The binder covers a patch of archaeal Gar1, a protein of the H/ACA RNA-protein complex, made up of a short β-strand and the loops around it. This surface offers backbone groups for hydrogen bonding, several hydrophobic side chains and a few charges.

Target sequence: MKFSKCFYRRNLLKALGNQSQITKTRHLLIRSRTLPEIYSAIVTEDRRKVGQVMDIIGPVMDPHILVKPTPQVLKNPELVEGKELFEMPSRPRRKRKWKKER

Starting minibinder, 92 residues: SSRELRRRLLELLRRVIRSAPEGMRRELRSFIEDIERAGDLDSAFRLRILERRDNIIVIAMRHRNFTFIFAIEVKGGRLTPLEVYVRRRAPQ

Computed backbone of the complex, before any changes:
Amino acid sequence: MKFSKCFYRRNLLKALGNQSQITKTRHLLIRSRTLPEIYSAIVTEDRRKVGQVMDIIGPVMDPHILVKPTPQVLKNPELVEGKELFEMPSRPRRKRKWKKER
Amino acid sequence: SSRELRRRLLELLRRVIRSAPEGMRRELRSFIEDIERAGDLDSAFRLRILERRDNIIVIAMRHRNFTFIFAIEVKGGRLTPLEVYVRRRAPQ
């Protein structure tokens, strides 16, 4: 039996890198080669949610992603230390909008 | 003047794009193209002065979903953009 769209979406994770830290303001700051969408969920490789994208900031040559972490990550930063982090894409709004305009 | 500022901003952006991460390079190419085509930078990008301190001015230019922020040195009436930063905040 083939999996639902949930399995299909697991193959679409977008890597952000493994350079992150928890800031004094209780945010997860990720130094990233790629730019996620605002409000995207950030996950580990095993798809455990670690937070949500709130901001992109910094020099254009070295942008950083500011993430509101889950309470679990704040309590136990080892959940993200040194780990590769990923953007879990949301459903594309543009694709649904195209369908509706028929 | 506005033409001189445009030229200097483009010089900086063309330099930094070579070292920028891939995701940012796409955004910077779009910004550069639109600066080249714009008639007036203020109206095209809602140019704002954020800060004036000693010999530095900081300006913001909005482009699509990003705000690009330039630190510009002012010396003897000459404008020299030194750094460019990006900001994209979650809407409230």
């Amino acid at each position: 039996m083939k999996f639902s769209k949930c399995f299909y979406r697991r193959n679409l994770l977008k890597a952000l890198g493994n350079q992150s830290q928890i800031t004094k303001t209780r945010h997860l700051l990720i130094r990233s080669r790629t730019l996620p969408e605002i409000y995207s969920a950030i996950v580990t490789e095993d798809r455990r949610k670690v937070g949500q994208v709130m901001d992109i900031i910094g020099p254009v040559m070295d942008p950083h992603i500011l993430v509101k972490p889950t309470p679990q990550v704040l309590k136990n930063p080892e959940l993200v230390e040194g780990k590769e982090l990923f953007e879990m894409p949301s459903r594309p709004r543009r694709k649904r909008k195209w369908k509706k305009e028929r | 003047s506005s033409r001189e500022l445009r030229r200097r901003l483009l010089e900086l952006l063309r330099r930094v794009i070579r070292s920028a991460p891939e995701g940012m390079r796409r955004e910077l190419r779009s910004f550069i193209e639109d600066i080249e085509r714009a008639g007036d930078l203020d109206s095209a990008f809602r140019l704002r002065i954020l800060e004036r301190r000693d010999n530095i001015i900081v300006i913001a230019m909005r482009h699509r979903n990003f705000t690009f922020i330039f630190a510009i040195e002012v010396k003897g009436g000459r404008l020299t953009p030194l750094e460019v930063y990006v900001r994209r905040r979650a809407p409230q």

Binder strand 4 and the loop after it run along Gar1, with binder V84, V86, R88 and A90 making backbone hydrogen bonds to Gar1 V60, G58, I56 and M54, respectively. Binder helices 1 and 2, their connecting loop and strand 3 cover Gar1 R33, L35, V60, M61 and P63.

All structures and binding effects here are computed, and none has been tested by experiment. Each trial adds mutations to the template, the best design so far, and is judged against it. Target residues are marked as Gar1; all other residues and all mutations belong to the binder.

## Trial 1: S19A+R87N

S19A+R87N in the binder weakens predicted binding to the target. On strand 4, R87 forms a salt bridge with Gar1 D55 and rests against Gar1 I57, whereas the shorter, neutral asparagine hardly reaches either. In helix 1, A19 keeps its contact with Gar1 M61 and adds a backbone hydrogen bond to Gar1 R33, but the binder's tail loses its bonds to Gar1 M54 and Y39. The losses plausibly outweigh the gain.

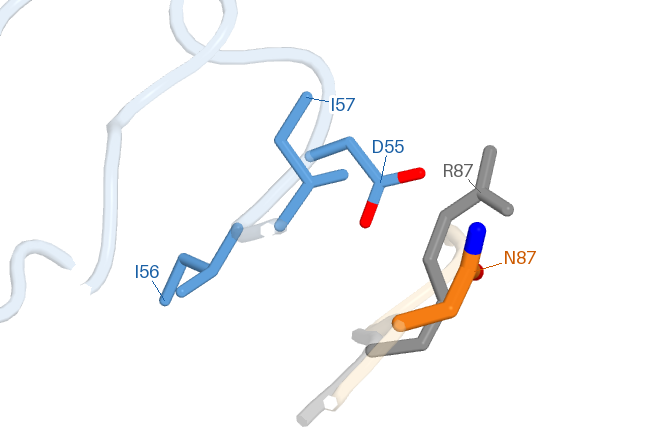
R87N beside Gar1 D55, I56 and I57, with the old side chain gray, the new one orange and target residues blue. Throughout, dashed lines are the polar contacts of just the one model drawn; some don't hold up in repeat predictions, and the text doesn't count them.

## Trial 2: M24Y+A90F

With M24Y+A90F, predicted affinity falls far below the template's. In the template, M24 of helix 2 sits among Gar1 L35, V60 and P63, and A90 in the tail lies against Gar1 Y39 and M54. The variant cannot be placed reliably on the target, so crowding by the larger rings is only a possible explanation.

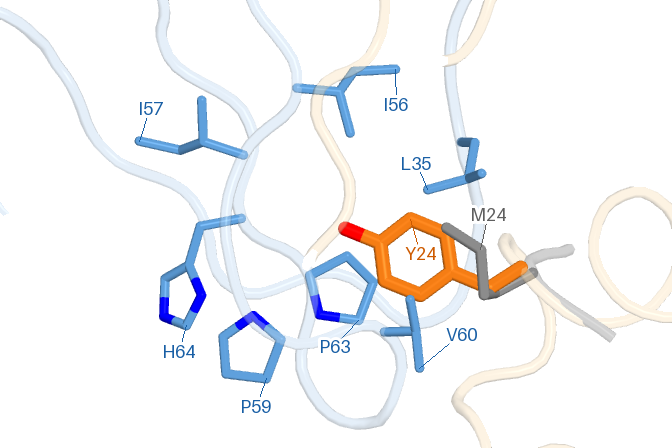
M24Y, laid onto the earlier design's pose, with Gar1 L35, V60, P63 and nearby residues.

## Trial 3: V84T+Y85Q

Binding after V84T+Y85Q is expected to be greatly reduced. On strand 4, V84 packs against Gar1 V60, and Y85 covers Gar1 G58 and P59. No dependable complex emerges for the variant, though more polar side chains would plausibly suit this nonpolar loop poorly.

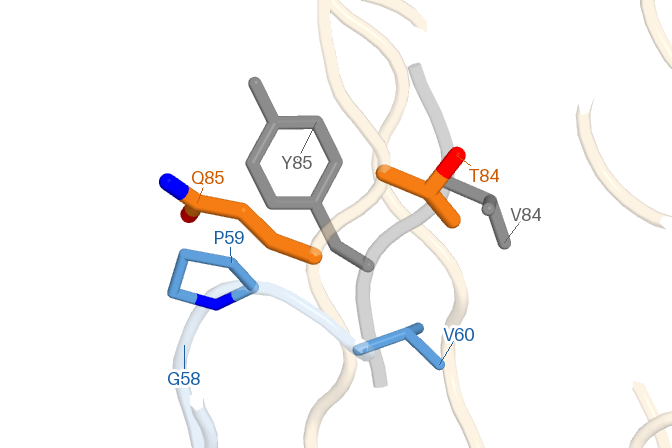
V84T and Y85Q with Gar1 G58, P59 and V60.

## Trial 4: V86A+R87K

V86A+R87K is predicted to weaken binding sharply. In the template's strand 4, V86 touches Gar1 V60 and R87 pairs with Gar1 D55. Alanine offers less packing surface, and lysine keeps the charge but lacks arginine's broad hydrogen-bonding group. Either could matter, but the variant's placement is too uncertain to show new contacts.

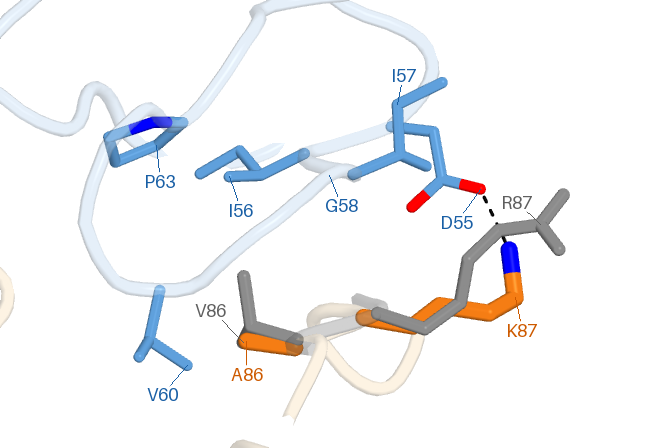
V86A and R87K with Gar1 D55 through G58, V60 and P63.

## Trial 5: E22P+G23L+Y85N

Modeling E22P+G23L+Y85N suggests poorer binding. In helix 2, position 22 only grazes Gar1 R33 before and after, while L23 gains packing against Gar1 L35. On strand 4, N85 still meets Gar1 G58 but no longer Gar1 P59. Aromatic rings pack well on proline, so losing the tyrosine is a plausible cost.

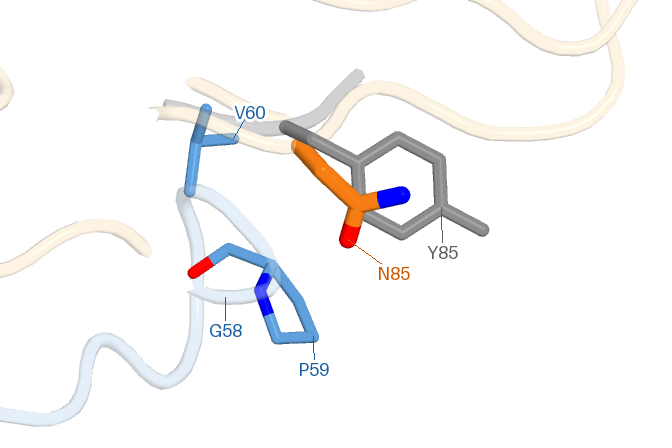
Y85N beside Gar1 G58, P59 and V60.

## Trial 6: A20I+R89E

A20I+R89E greatly weakens modeled binding. A20, in the loop after helix 1, lies at the fringe of Gar1 V60 and M61, while R89 in the tail forms a salt bridge with Gar1 D55. Glutamate would put a negative charge near that aspartate. Repulsion is a reasonable guess, although the variant has no trustworthy pose to confirm it.

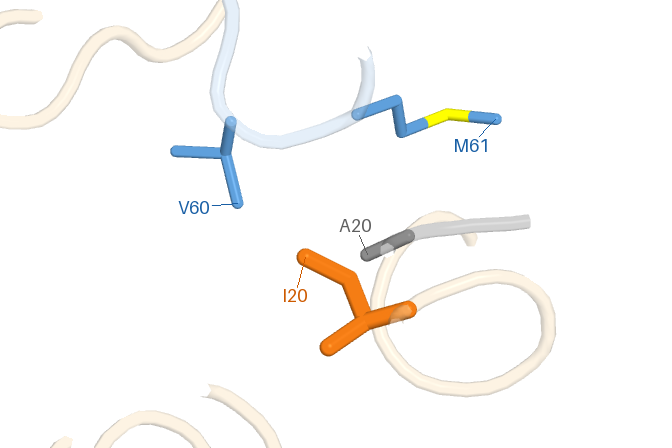
A20I beside Gar1 V60 and M61.

## Trial 7: Y85H+V86L

With Y85H+V86L, computed affinity is much diminished. These strand 4 mutations put a smaller, more polar ring where tyrosine covers Gar1 G58 and P59, and a longer side chain where valine meets Gar1 V60. Both new residues favor strands less than the old ones, which may contribute, but the bound arrangement is unresolved.

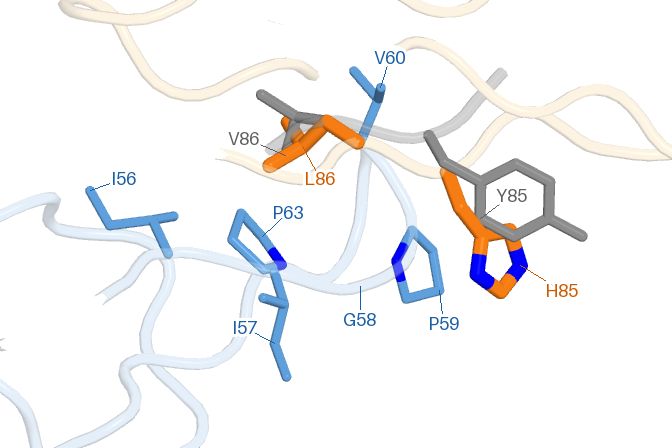
Y85H and V86L with Gar1 I56 through V60 and P63.

## Trial 8: F68Y+R89K

Binding after F68Y+R89K is predicted to be reduced. On strand 3, Y68 touches Gar1 V60 as phenylalanine does, although V16 loses its contact there. K89 stays against Gar1 D55 without forming arginine's salt bridge, a possible reason for the decline. Keeping a charge does not guarantee keeping its interaction.

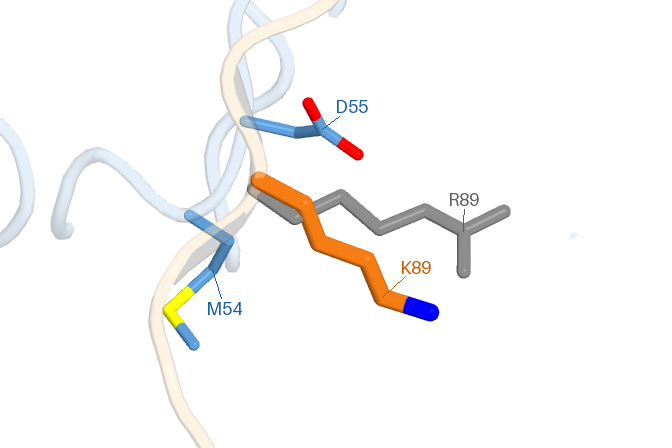
R89K beside Gar1 M54 and D55.

## Trial 9: D40S+R88A

D40S+R88A is predicted to strengthen binding, and this variant becomes the template. Loop position 40 makes no lasting target contact in either form. On strand 4, A88 gives up the salt bridge to Gar1 E37, keeps its contacts with Gar1 I38 and I56, and adds a backbone hydrogen bond to Gar1 D55.

Nearby, V86 shifts from Gar1 V60 to Gar1 I57, while R87 loses packing on Gar1 D55 and A90 loses its bond to Gar1 M54. A small residue may let the strand settle differently, though its effect cannot be separated from that of D40S.

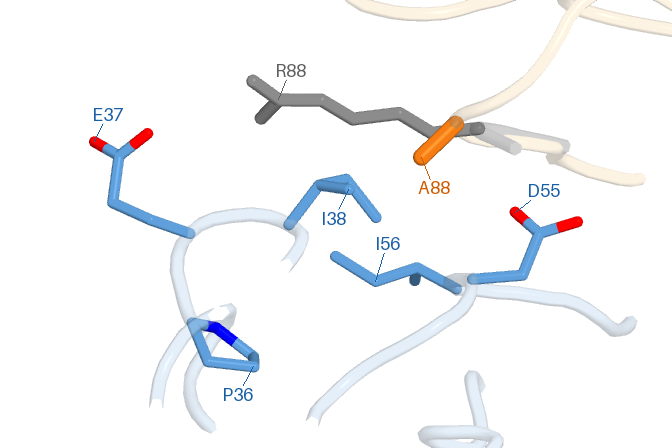
R88A with Gar1 P36, E37, I38, D55 and I56.

## Trial 10: E22N+A88V+R89K

Calculations on E22N+A88V+R89K suggest far poorer binding. Position 22 remains marginal to Gar1 R33. V88 still meets Gar1 I38 and I56, but positions 88 and 89 both lose their backbone hydrogen bonds to Gar1 D55, and K89 scarcely contacts the target. The end of strand 4 appears to loosen, whether through the branched valine, the lysine or both.

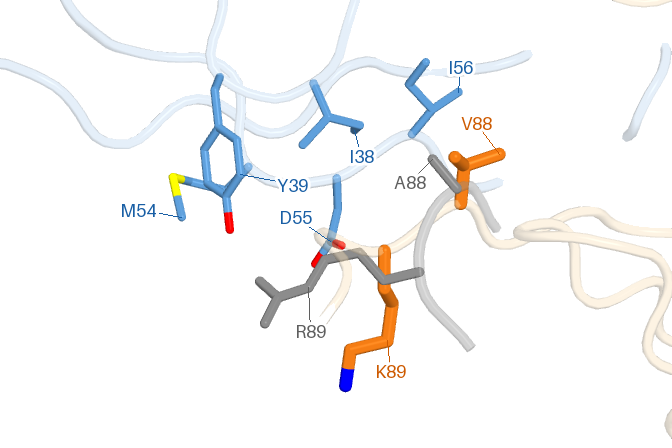
A88V and R89K with Gar1 I38, Y39, M54, D55 and I56.

## Trial 11: R6K+N65R+F68Y

R6K+N65R+F68Y strengthens predicted binding, and all three mutations join the template. Loop residue N65 has no stable partner on the target, whereas the longer, positive arginine forms a salt bridge with Gar1 E37 and a hydrogen bond to the backbone of Gar1 P36. K6 in helix 1 stays off the interface, and Y68 retains the contact with Gar1 V60. A88 and P91 also gain packing on Gar1 D55 and Y39, respectively. The arginine is the likeliest contributor, though it is not tested alone.

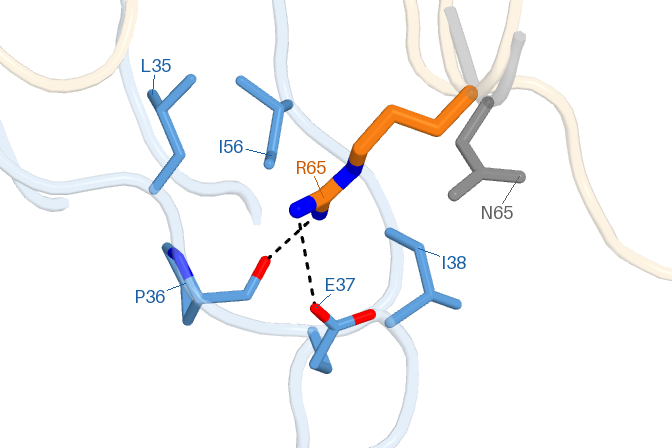
N65R with Gar1 L35 through I38 and I56.

## Trial 12: A20D+P91Y

With A20D+P91Y, expected affinity drops steeply. In the tail, tyrosine lies against Gar1 Y39 just as proline does. The losses cluster around D20: V16 leaves Gar1 V60, and P21 leaves Gar1 R33 and P63. A charge beside this largely hydrophobic patch may disturb the binder's loop.

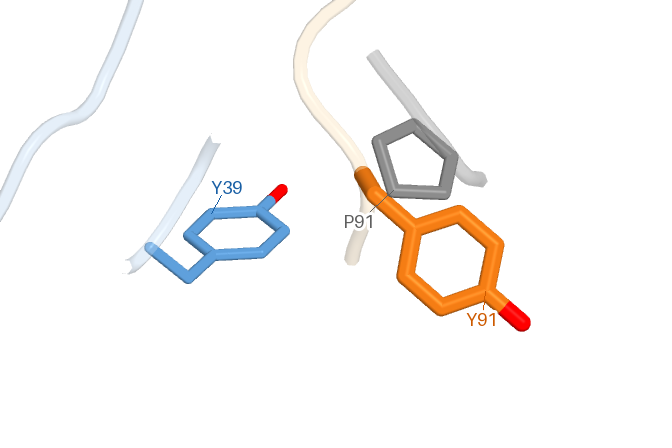
P91Y beside Gar1 Y39, with the old binder laid onto the new pose.

## Trial 13: M24L+L47V+A88Y

Modeled binding after M24L+L47V+A88Y is greatly reduced. L24 preserves contact with Gar1 L35 and V60, and loop position 47 stays off the interface. Y88 gains contacts, including a hydrogen bond to Gar1 P36, but loses its backbone pairing with Gar1 I56. Meanwhile R65 loses its own bond to Gar1 P36, and F66 leaves Gar1 L35. Despite new bonds elsewhere to Gar1 R33, the large ring may displace more useful interactions than it supplies.

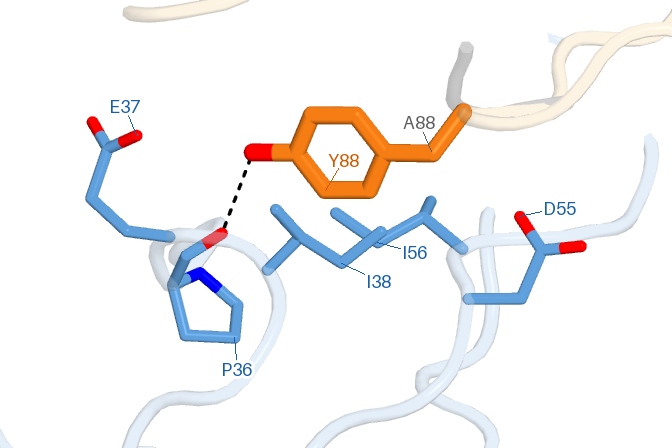
A88Y with Gar1 P36, E37, I38, D55 and I56.

## Trial 14: R65H+V86A

R65H+V86A is predicted to weaken binding severely. The shorter, mostly neutral histidine loses both links to Gar1 P36 and E37. A86 keeps its backbone bond to Gar1 G58 but loses valine's packing against Gar1 I56 and I57. Polar and hydrophobic contacts disappear together, and both losses may contribute.

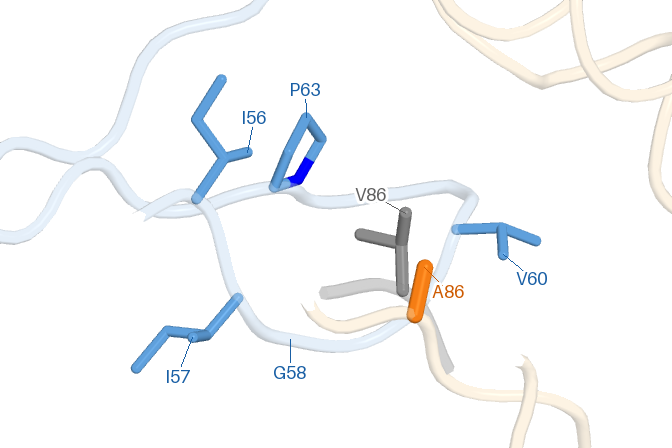
V86A with Gar1 I56, I57, G58, V60 and P63.

## Trial 15: A20I+Y85L

Modeling A20I+Y85L points to poorer binding. I20 now reaches Gar1 V60, and L85 still covers Gar1 G58 and P59. However, S19, L28 and V86 lose contact with Gar1 M61, V60 and I57, respectively. The added bulk may come at its neighbors' expense, or leucine may be an imperfect substitute for the flat ring.

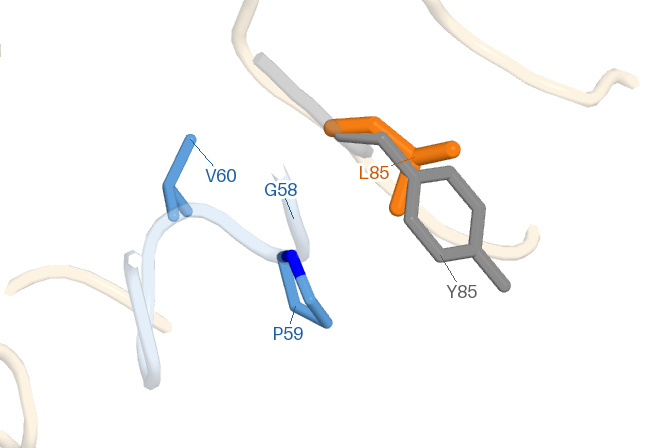
Y85L beside Gar1 G58, P59 and V60.

## Trial 16: V16I+A20L

V16I+A20L leaves predicted binding about as it is, and the template is unchanged. L20 gains packing against Gar1 V60 and M61, while I16 in helix 1 largely withdraws from the same pair. One hydrophobic contact seems to replace another.

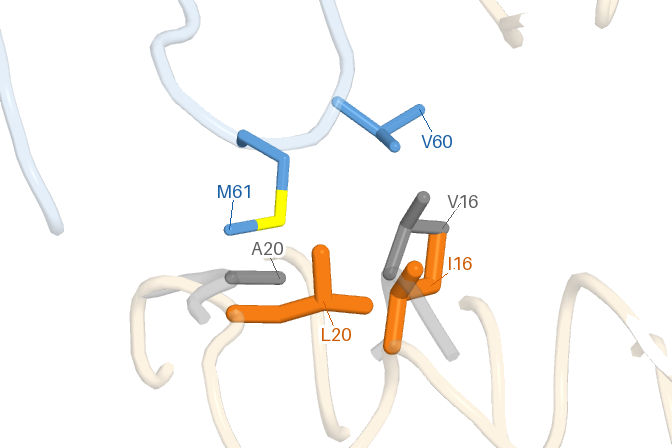
V16I and A20L beside Gar1 V60 and M61.

## Trial 17: G23A+S30P

With G23A+S30P, computed affinity improves, and both helix 2 mutations enter the template. G23 has a backbone hydrogen bond with Gar1 R33; alanine instead packs against Gar1 L35. Its methyl group suits a leucine neighbor, and alanine generally favors a helix more than glycine does. A88 loses its packing on Gar1 D55. Position 30 has no persistent target contact, so the interface does not explain any part the proline plays.

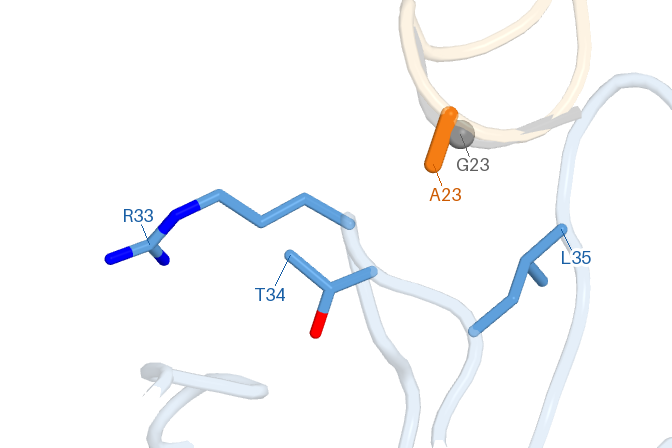
G23A beside Gar1 R33, T34 and L35.

## Trial 18: Y85E+V86L+R87M

Binding after Y85E+V86L+R87M is expected to be reduced. L86 extends its packing to Gar1 I56 and V60, but E85 loses Gar1 P59, M87 cannot form the salt bridge to Gar1 D55, and M24 leaves Gar1 L35. Extra hydrophobic contact in the middle of strand 4 apparently does not offset these losses.

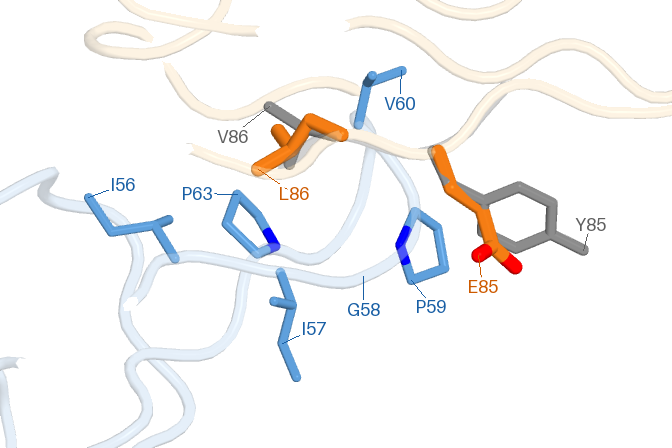
Y85E and V86L with Gar1 I56 through V60 and P63.

## Trial 19: A23L+F66Y+R87F

A23L+F66Y+R87F is predicted to weaken binding greatly. L23 adds contact with Gar1 T34, but on strand 3, Y66 largely loses phenylalanine's packing against Gar1 L35 and I56. F87 keeps contact with Gar1 I57 without the salt bridge to Gar1 D55, and R65 loses its bond to Gar1 P36. The missing charge and a hydroxyl in a hydrophobic site are both plausible costs.

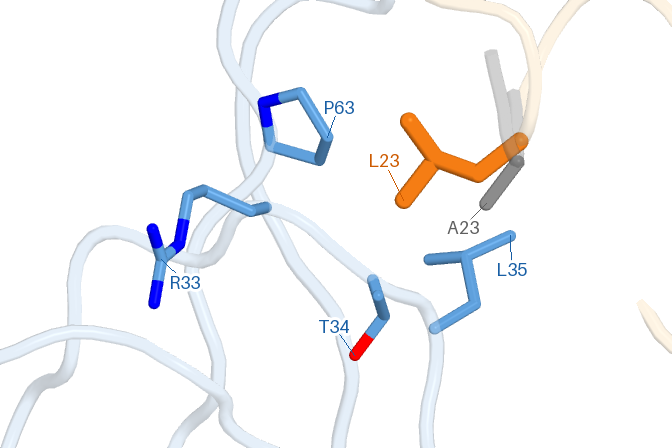
A23L with Gar1 R33, T34, L35 and P63.

## What the predictions favor

The best design is the template from trial 17, carrying R6K+G23A+S30P+D40S+N65R+F68Y+R88A. It is predicted to bind far better than the starting design, and its interface is modeled with confidence.

Final sequence: SSRELKRRLLELLRRVIRSAPEAMRRELRPFIEDIERAGSLDSAFRLRILERRDNIIVIAMRHRRFTYIFAIEVKGGRLTPLEVYVRARAPQ

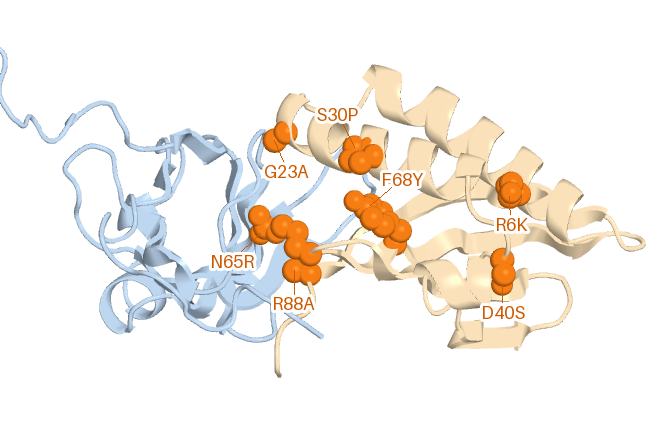
The final complex, with Gar1 pale blue, the binder pale orange and side chains that differ from the start as orange spheres.

Because every trial combines mutations, preferences at single positions are inferences. The predictions favor a binder strand that pairs with the Gar1 backbone through positions 84, 86 and 88. They favor valines at 84 and 86 for hydrophobic packing, tyrosine at 85 over Gar1 G58 and P59, and a small alanine at 88. Arginines suit the acidic sites, with R87 and R89 near Gar1 D55 and R65 reaching Gar1 E37.

Around Gar1 L35, V60 and M61, the favored cover is mostly nonpolar, supplied by V16, P21, A23, M24, L28, F66 and the ring of Y68. The predictions argue against acidic residues at 20 or 89, valine or tyrosine at 88, and replacing Y85, V86 or the interface arginines. Above all, they disfavor added bulk that gains a contact at the cost of backbone pairing or a neighbor's packing.